A methionine sits in a loop of the target, an archease domain-containing protein from Syntrophaceae, at a site that also takes in a strand edge and a glutamate-rich stretch.

Target sequence: MSASWQLLDHTADLGMDVEGSSLEEVFACAGRAIFELMAELDAVEIRVSRDLVVEGTDLADLWVNFLREALYLWSGESLLIKEVQIRQISDTALEATLSGEAYDSGRHVLNMEIKAATYHQAEVVRTPKGWKGRVIFDV

Starting minibinder, 69 residues: MKIRILVSKKIKKILKDMVKEIGIPEEKPLTEDQKEIARKILKKYGIDPDKYLRYFEKLFRLYVRSLRQ

The predicted pose of the binder on its target:
């Protein structure tokens, strides 16, 4: 009898809530956190930077669009991001600098891959201490 | 600043079993003995450990880190 195995459910199995005192802090923390989930960032050095300009129809849309653009640096350019700076942010737009280096299989360890940030349950809301962002991933 | 990892009930149950069997390790990668324990737990839940061990190892470290706060 073969051993039983199953893949994890591909929908809404992994997500995160990020809380911080400002929108800048919440977005920057989330941008780094997706890479912390995917790789061992201690071995990543800062060698290149990418400037992002992102727009959305509201904060939740901006949030998902930003995280998708950050993930594209991995999926499209093979970059592992270690530092995120949000330079400017409003309800519908942001400018950010994301920094790290190209993936090197000889030095870097990948733990998992995140395929996409989804709009499912996505939100960015005020809290008594500042802000909270929620995102659910497709892994 | 605070991050909370959201996982399905199945994943959370696996992580709780890993805490029960492995304990709360230091902030280090799992030892080979601990990895073998993790593989047995994954197999119990019908999950291919060759494919998913690193995924759960990472989640486990994040989970135990959250328990310390």
């Amino acid at each position: 009898m073969s051993a039983s195995w199953q893949l994890l459910d591909h929908t809404a199995d992994l997500g995160m809530d990020v809380e911080g005192s400002s929108l800048e802090e919440v977005f920057a923390c989330a941008g780094r956190a997706i890479f912390e989930l995917m790789a061992e960032l201690d071995a990543v050095e800062i060698r290149v930077s990418r400037d992002l300009v992102v727009e959305g129809t509201d904060l939740a849309d901006l949030w998902v669009n930003f995280l998708r653009e950050a993930l594209y640096l991995w999926s499209g350019e093979s970059l592992l991001i270690k530092e995120v700076q949000i330079r400017q942010i409003s309800d519908t737009a942001l400018e950010a600098t994301l920094s790290g280096e190209a993936y090197d299989s000889g030095r870097h360890v990948l733990n998992m891959e995140i395929k996409a940030a989804t709009y499912h349950q996505a939100e960015v809301v005020r809290t008594p201490k500042g802000w909270k962002g929620r995102v659910i991933f497709d892994v | 600043m605070k991050i909370r990892i959201l996982v399905s009930k199945k994943i959370k149950k696996i992580l709780k079993d890993m805490v029960k069997e492995i304990g709360i390790p230091e902030e280090k990668p799992l030892t080979e003995d601990q990895k073998e324990i993790a593989r047995k737990i994954l197999k119990k839940y019908g999950i291919d450990p060759d494919k998913y061990l690193r995924y759960f190892e990472k989640l486990f470290r994040l989970y135990v880190r959250s328990l310390r706060q």

All structures and mutation effects here are inferred from computer predictions, not measured.

That methionine is target M112, and binder Y55 and L59, on helix 3, rest against it. From the same helix, K58 and R61 form salt bridges with target E40. The binder's strand pairs with the target's, K2, R4 and L6 making backbone hydrogen bonds to target E19, D17 and G15. Each step mutates the incumbent, the best binder so far.

The S8->Y, R61->K form is predicted to grip the target far less tightly. Loop residue S8 only grazes target D13, while R61 pairs with target E40. The mutant has no reliable placement, so contacts cannot say whether the added bulk or the shorter cation matters.

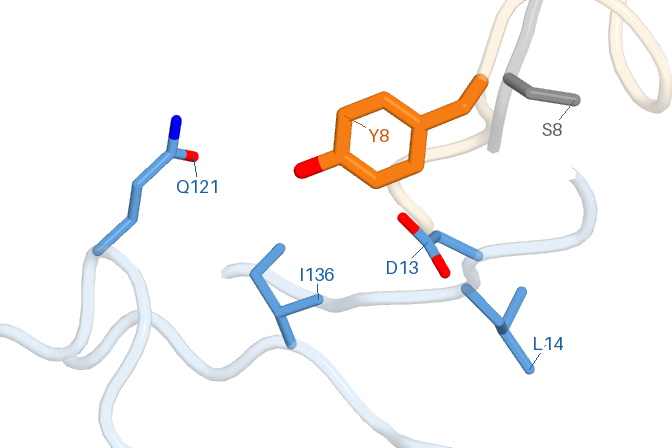
Binder S8->Y near target D13 and L14, with the old side chain gray, the new one orange and target residues blue. Dashes in these pictures mark polar contacts in a single prediction; the description keeps to bonds found in a majority of the models.

L6->I with Y55->F is classed as neutral for predicted affinity, and the incumbent stays. In a shifted pose, I6 keeps the backbone bond to target G15, and F55 still meets target M112 while adding target L14. Similar hydrophobic side chains seem tolerated.

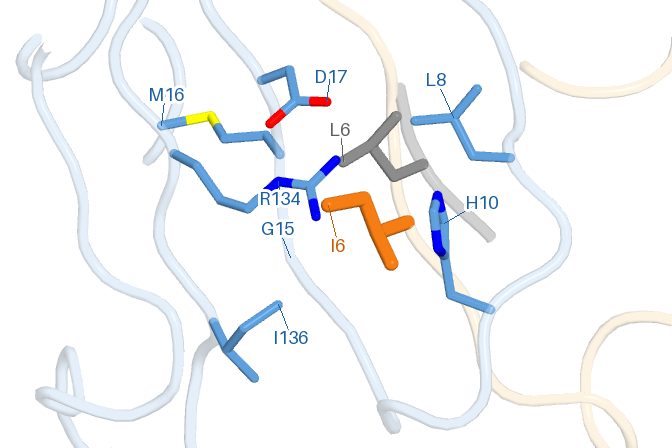
Binder L6->I near target G15, M16, R134 and I136.

Following I47->K and R54->L, the target is expected to be bound about as well as by the incumbent, so neither is kept. Loop residue K47 brushes target D13. L54 still touches target N111 but loses arginine's hydrogen bond to the target L110 backbone. New contacts with target W5 and L8 in the shifted pose may compensate.

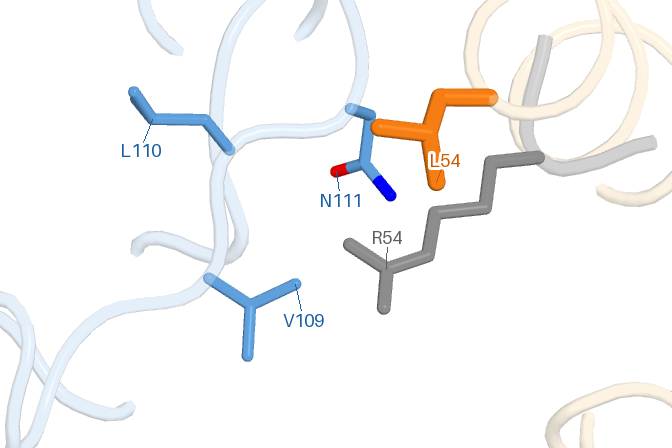
Binder R54->L beside target V109, L110 and N111.

Calculations indicate that L6->A with K58->R strongly disfavors complex formation, leaving no dependable pose. In the incumbent, L6 lies across target G15, M16, D17 and R134, and K58 hydrogen-bonds to the backbone of target E36 and A39. Alanine may cover too little, or arginine's broad tip may fit poorly.

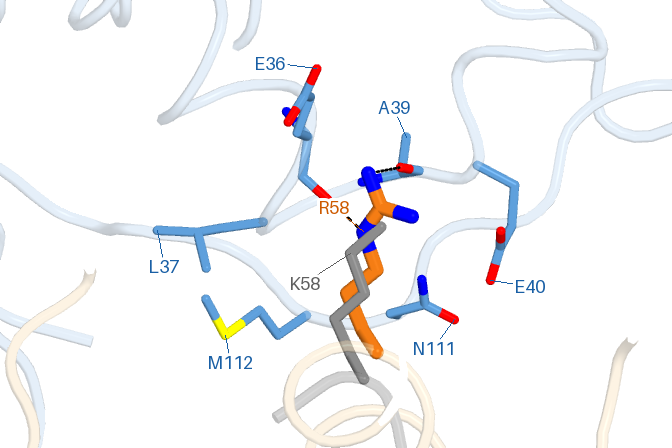
Binder K58->R near target E36, L37, A39 and E40.

The L6->E, K43->R form holds the target less tightly in the model. E6 retains its bond to target G15 and gains a salt bridge with target R134, but lies near the negative target D17. Repulsion and reduced packing plausibly outweigh the gain. Position 43, on helix 2, makes no lasting contact either way.

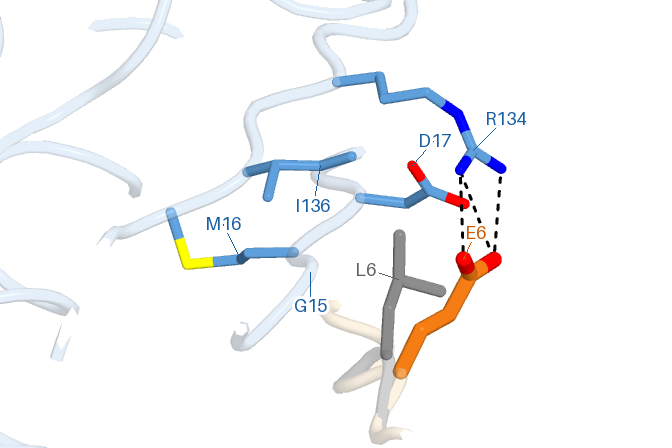
Binder L6->E near target G15, D17 and R134.

For L6->P with Y52->F, the predicted classification is strongly affinity-reducing, and no trustworthy pose emerges. Proline lacks the amide hydrogen used in strand pairing, so it probably disrupts the link to target G15. Y52, on helix 3, has no stable contact to lose, though its mutation could still contribute.

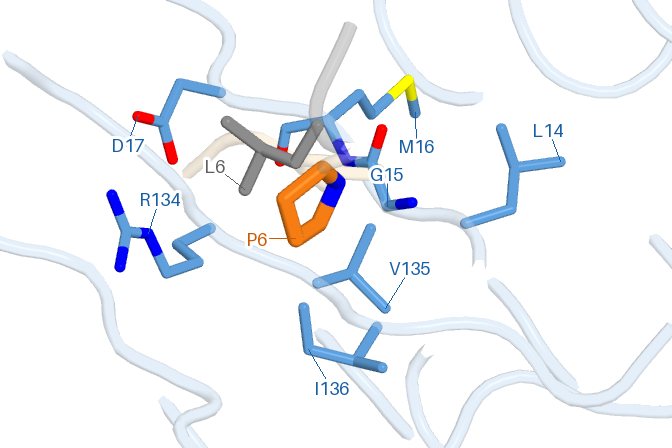
Binder L6->P laid onto the earlier design's pose, near target G15, M16 and D17.

After M1->S and R54->P, the target is predicted to be bound better than by the incumbent, and both mutations carry forward. Terminal S1 stays against target E25 and C29 and adds a backbone hydrogen bond to that glutamate. P54 keeps touching target N111 but gives up the bond to target L110; proline may suit this early part of helix 3. The pose shifts, bringing binder I3 against target A3, S4 and W5. Neither mutation can be credited alone.

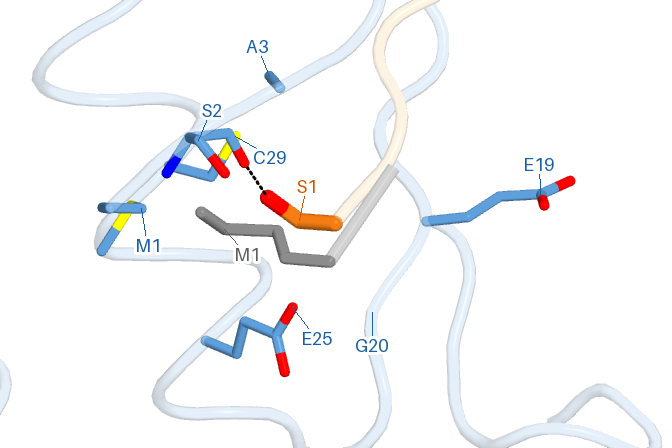
Binder M1->S near target E25 and C29.

By calculation, V7->T with S8->V heavily disfavors the complex, which cannot be placed with confidence. In the incumbent, the V7 backbone bonds to target L8 and H10, and the S8 backbone to target A12. Changed polarity or branching may unsettle this binder loop.

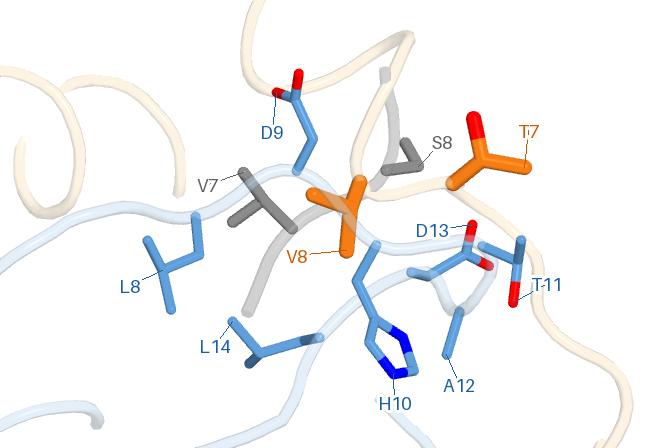
Binder V7->T and S8->V laid onto the earlier design's pose, near target L8, H10 and A12.

The K9->E, K58->E form has a weaker predicted grip. Position 9, on helix 1, only skims the target before and after. E58 loses the bonds to target E36 and A39 and the salt bridge with target E40, as expected when a carboxylate faces backbone oxygens and another acid.

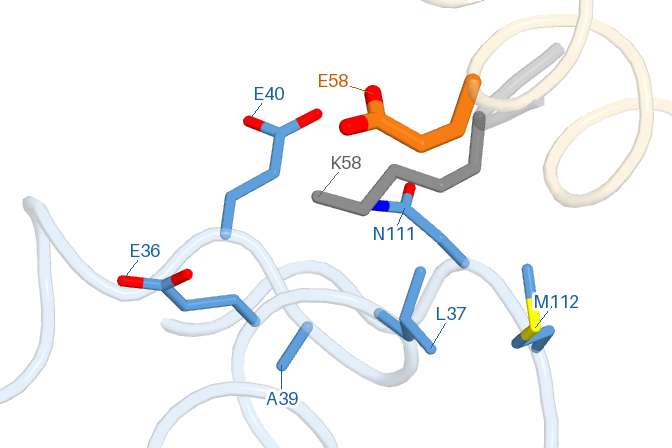
Binder K58->E near target E36, A39, E40 and N111.

S1->Y with Q69->E is computed to be affinity-reducing. Y1 still lies against target E25 and C29 but lacks the hydrogen bond, and binder I3 leaves target A3, S4 and W5, perhaps because the ring crowds this corner. At the other terminus, E69 loses a faint contact with target S4.

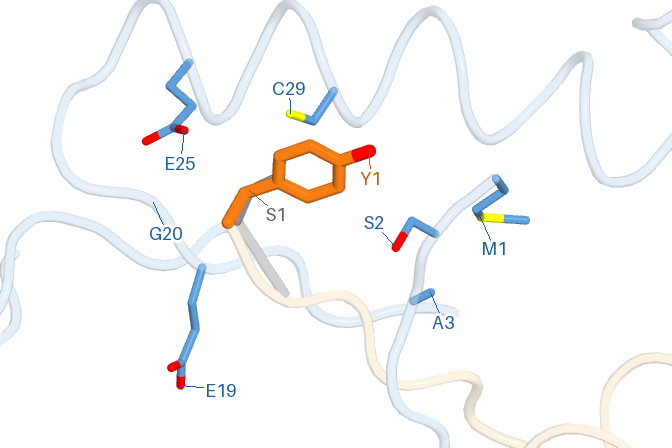
Binder S1->Y near target A3, E25 and C29.

Following K58->Y and L59->W, predicted binding is far worse than the incumbent's. Y58 bonds to the backbone of target L37 but forfeits lysine's links to target E36, A39 and E40. W59 meets target A12 instead of M112, and the pose moves, suggesting that the larger rings fit poorly.

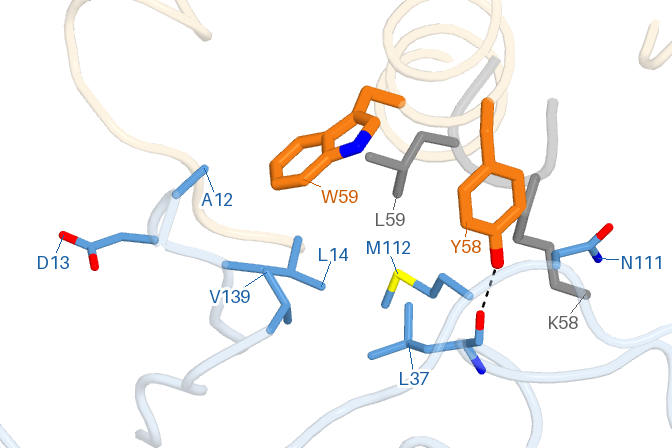
Binder K58->Y and L59->W near target A12, L37, N111 and M112.

The calculations suggest that K58->T with R65->V disfavors association. T58 touches only target M112 and is probably too short to reach lysine's polar partners. V65, on helix 3, loses a glancing contact with target W5. Binder P54 and Y55 also lose contacts with target N111, and L59 with target M112.

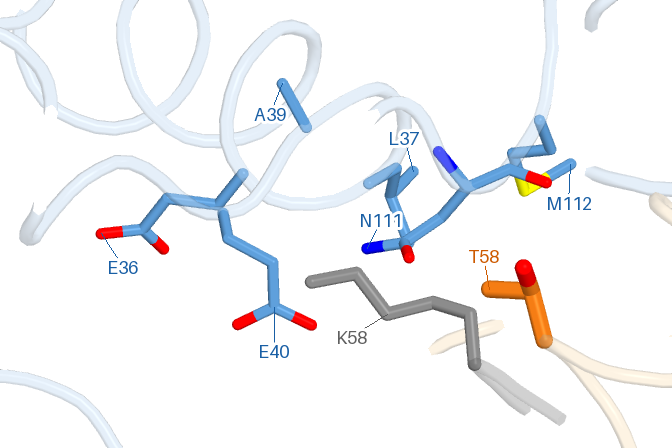
Binder K58->T near target E36, E40 and M112.

The Y55->R, L62->M form is modelled as gripping more tightly and becomes the incumbent. R55 preserves the backbone bond to target N111 and the packing against target M112, so a ring seems unnecessary. Farther along helix 3, position 62 trades target W5 for light contact with target E36 and L37. In the shifted pose, binder K58 rests against target E36 and R65 forms a salt bridge with it. This may outweigh binder I3 leaving the target's N-terminal segment and binder R4 nearing the positive target R134, but the two mutations cannot be separated.

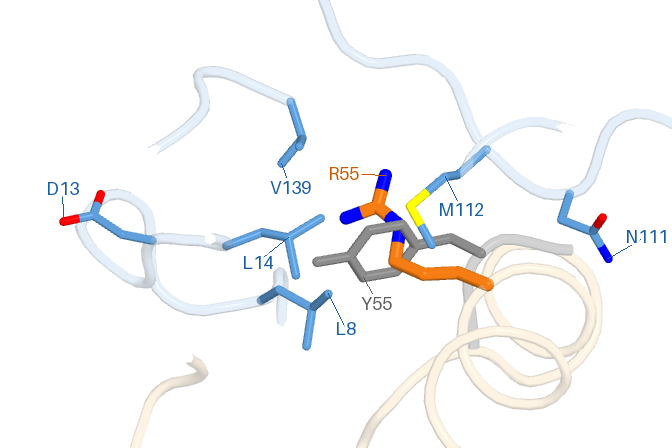
Binder Y55->R near target D13, N111 and M112.

P54->N with F56->W falls in the strongly affinity-reducing class, by prediction. N54 touches target N111 without proline's backbone bond to it. Nearby on helix 3, W56 only grazes target L8, where phenylalanine packed. Binder R4 also loses its salt bridge with target D17, so the disturbance appears to spread.

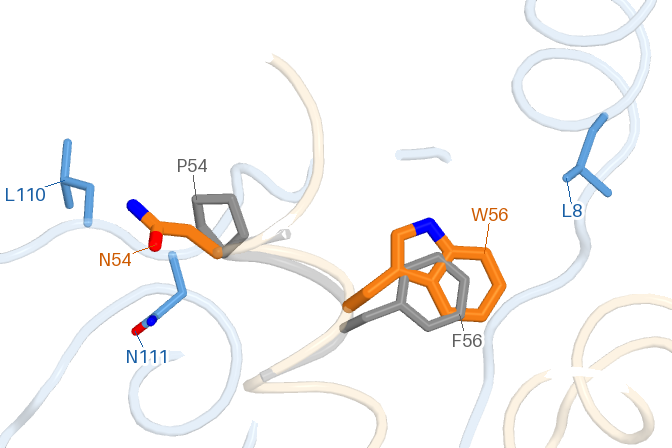
Binder P54->N and F56->W near target L8, L110 and N111.

With I47->V and R65->E, the target is expected to be bound worse than by the incumbent. V47 maintains the loop's contact with target L8, whereas E65 loses the salt bridge to target E36. The charge reversal is the likelier cause, though it is not tested alone.

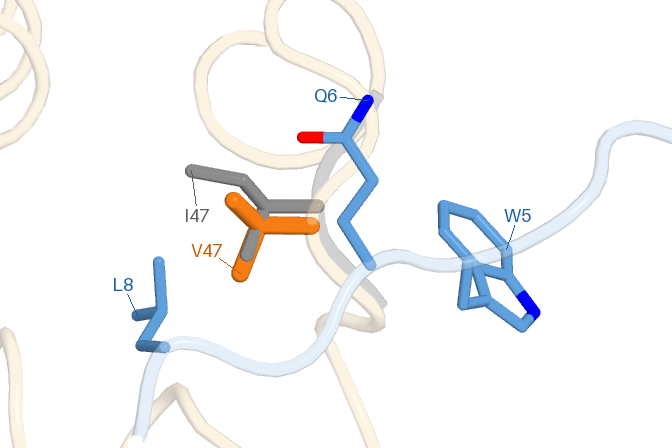
Binder I47->V near target W5, Q6 and L8.

Calculations show P54->H with R65->Y strongly disfavoring the complex. H54 scarcely reaches target N111, binder R55 loses its backbone bond to that residue, and Y65 cannot replace the salt bridge to target E36. Helix 3 seems to loosen at both places.

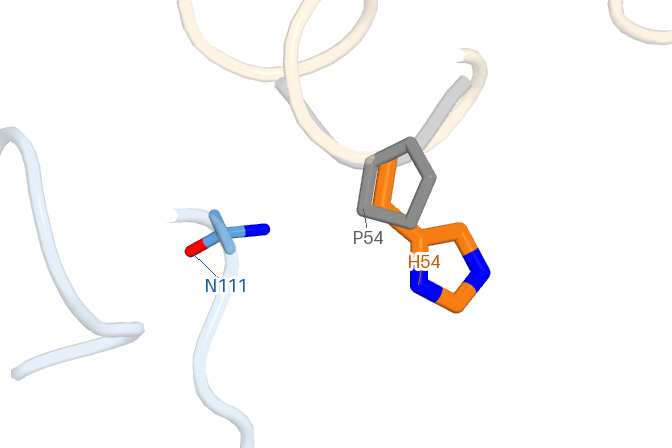
Binder P54->H beside target N111.

The best design overall carries M1->S, R54->P, Y55->R and L62->M. It is predicted to bind far better than the start, with a confidently modelled interface.

Final sequence: SKIRILVSKKIKKILKDMVKEIGIPEEKPLTEDQKEIARKILKKYGIDPDKYLPRFEKLFRMYVRSLRQ

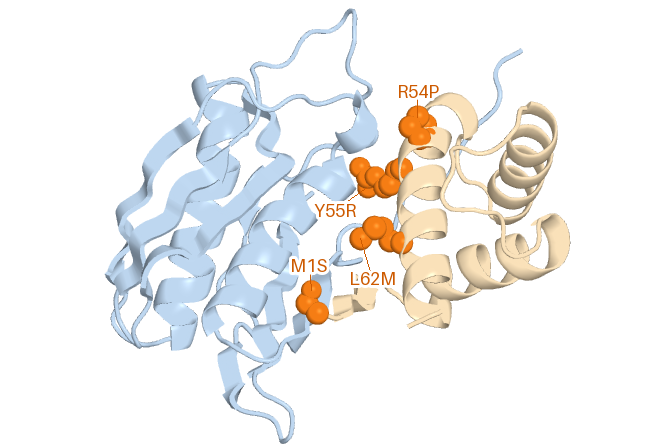
The final complex, target pale blue and binder pale orange, with side chains that differ from the start as orange spheres.

The predictions favor a binder strand paired through positions 2, 4 and 6 with target E19, D17 and G15. Position 6 suits leucine or isoleucine, and serine is preferred at binder positions 1 and 8. In the final pose, binder I47, Y52 and F56 also gather around target L8, while binder K43, D48 and P49 meet target W5.

On helix 3, the predictions favor proline at 54 against target N111, and side chains with enough hydrocarbon to cover target M112, such as R55 and L59. They also favor positive charge facing target E36 and E40: lysine at 58, where every replacement appears in a poorer design, and arginine at 61 and 65.

Because mutations come in pairs, these single-position preferences remain inferences. The predictions argue against alanine, proline or glutamate at binder position 6, acids at 58 or 65, asparagine or histidine in place of P54, and added bulk at 1, 8, 56 or 59.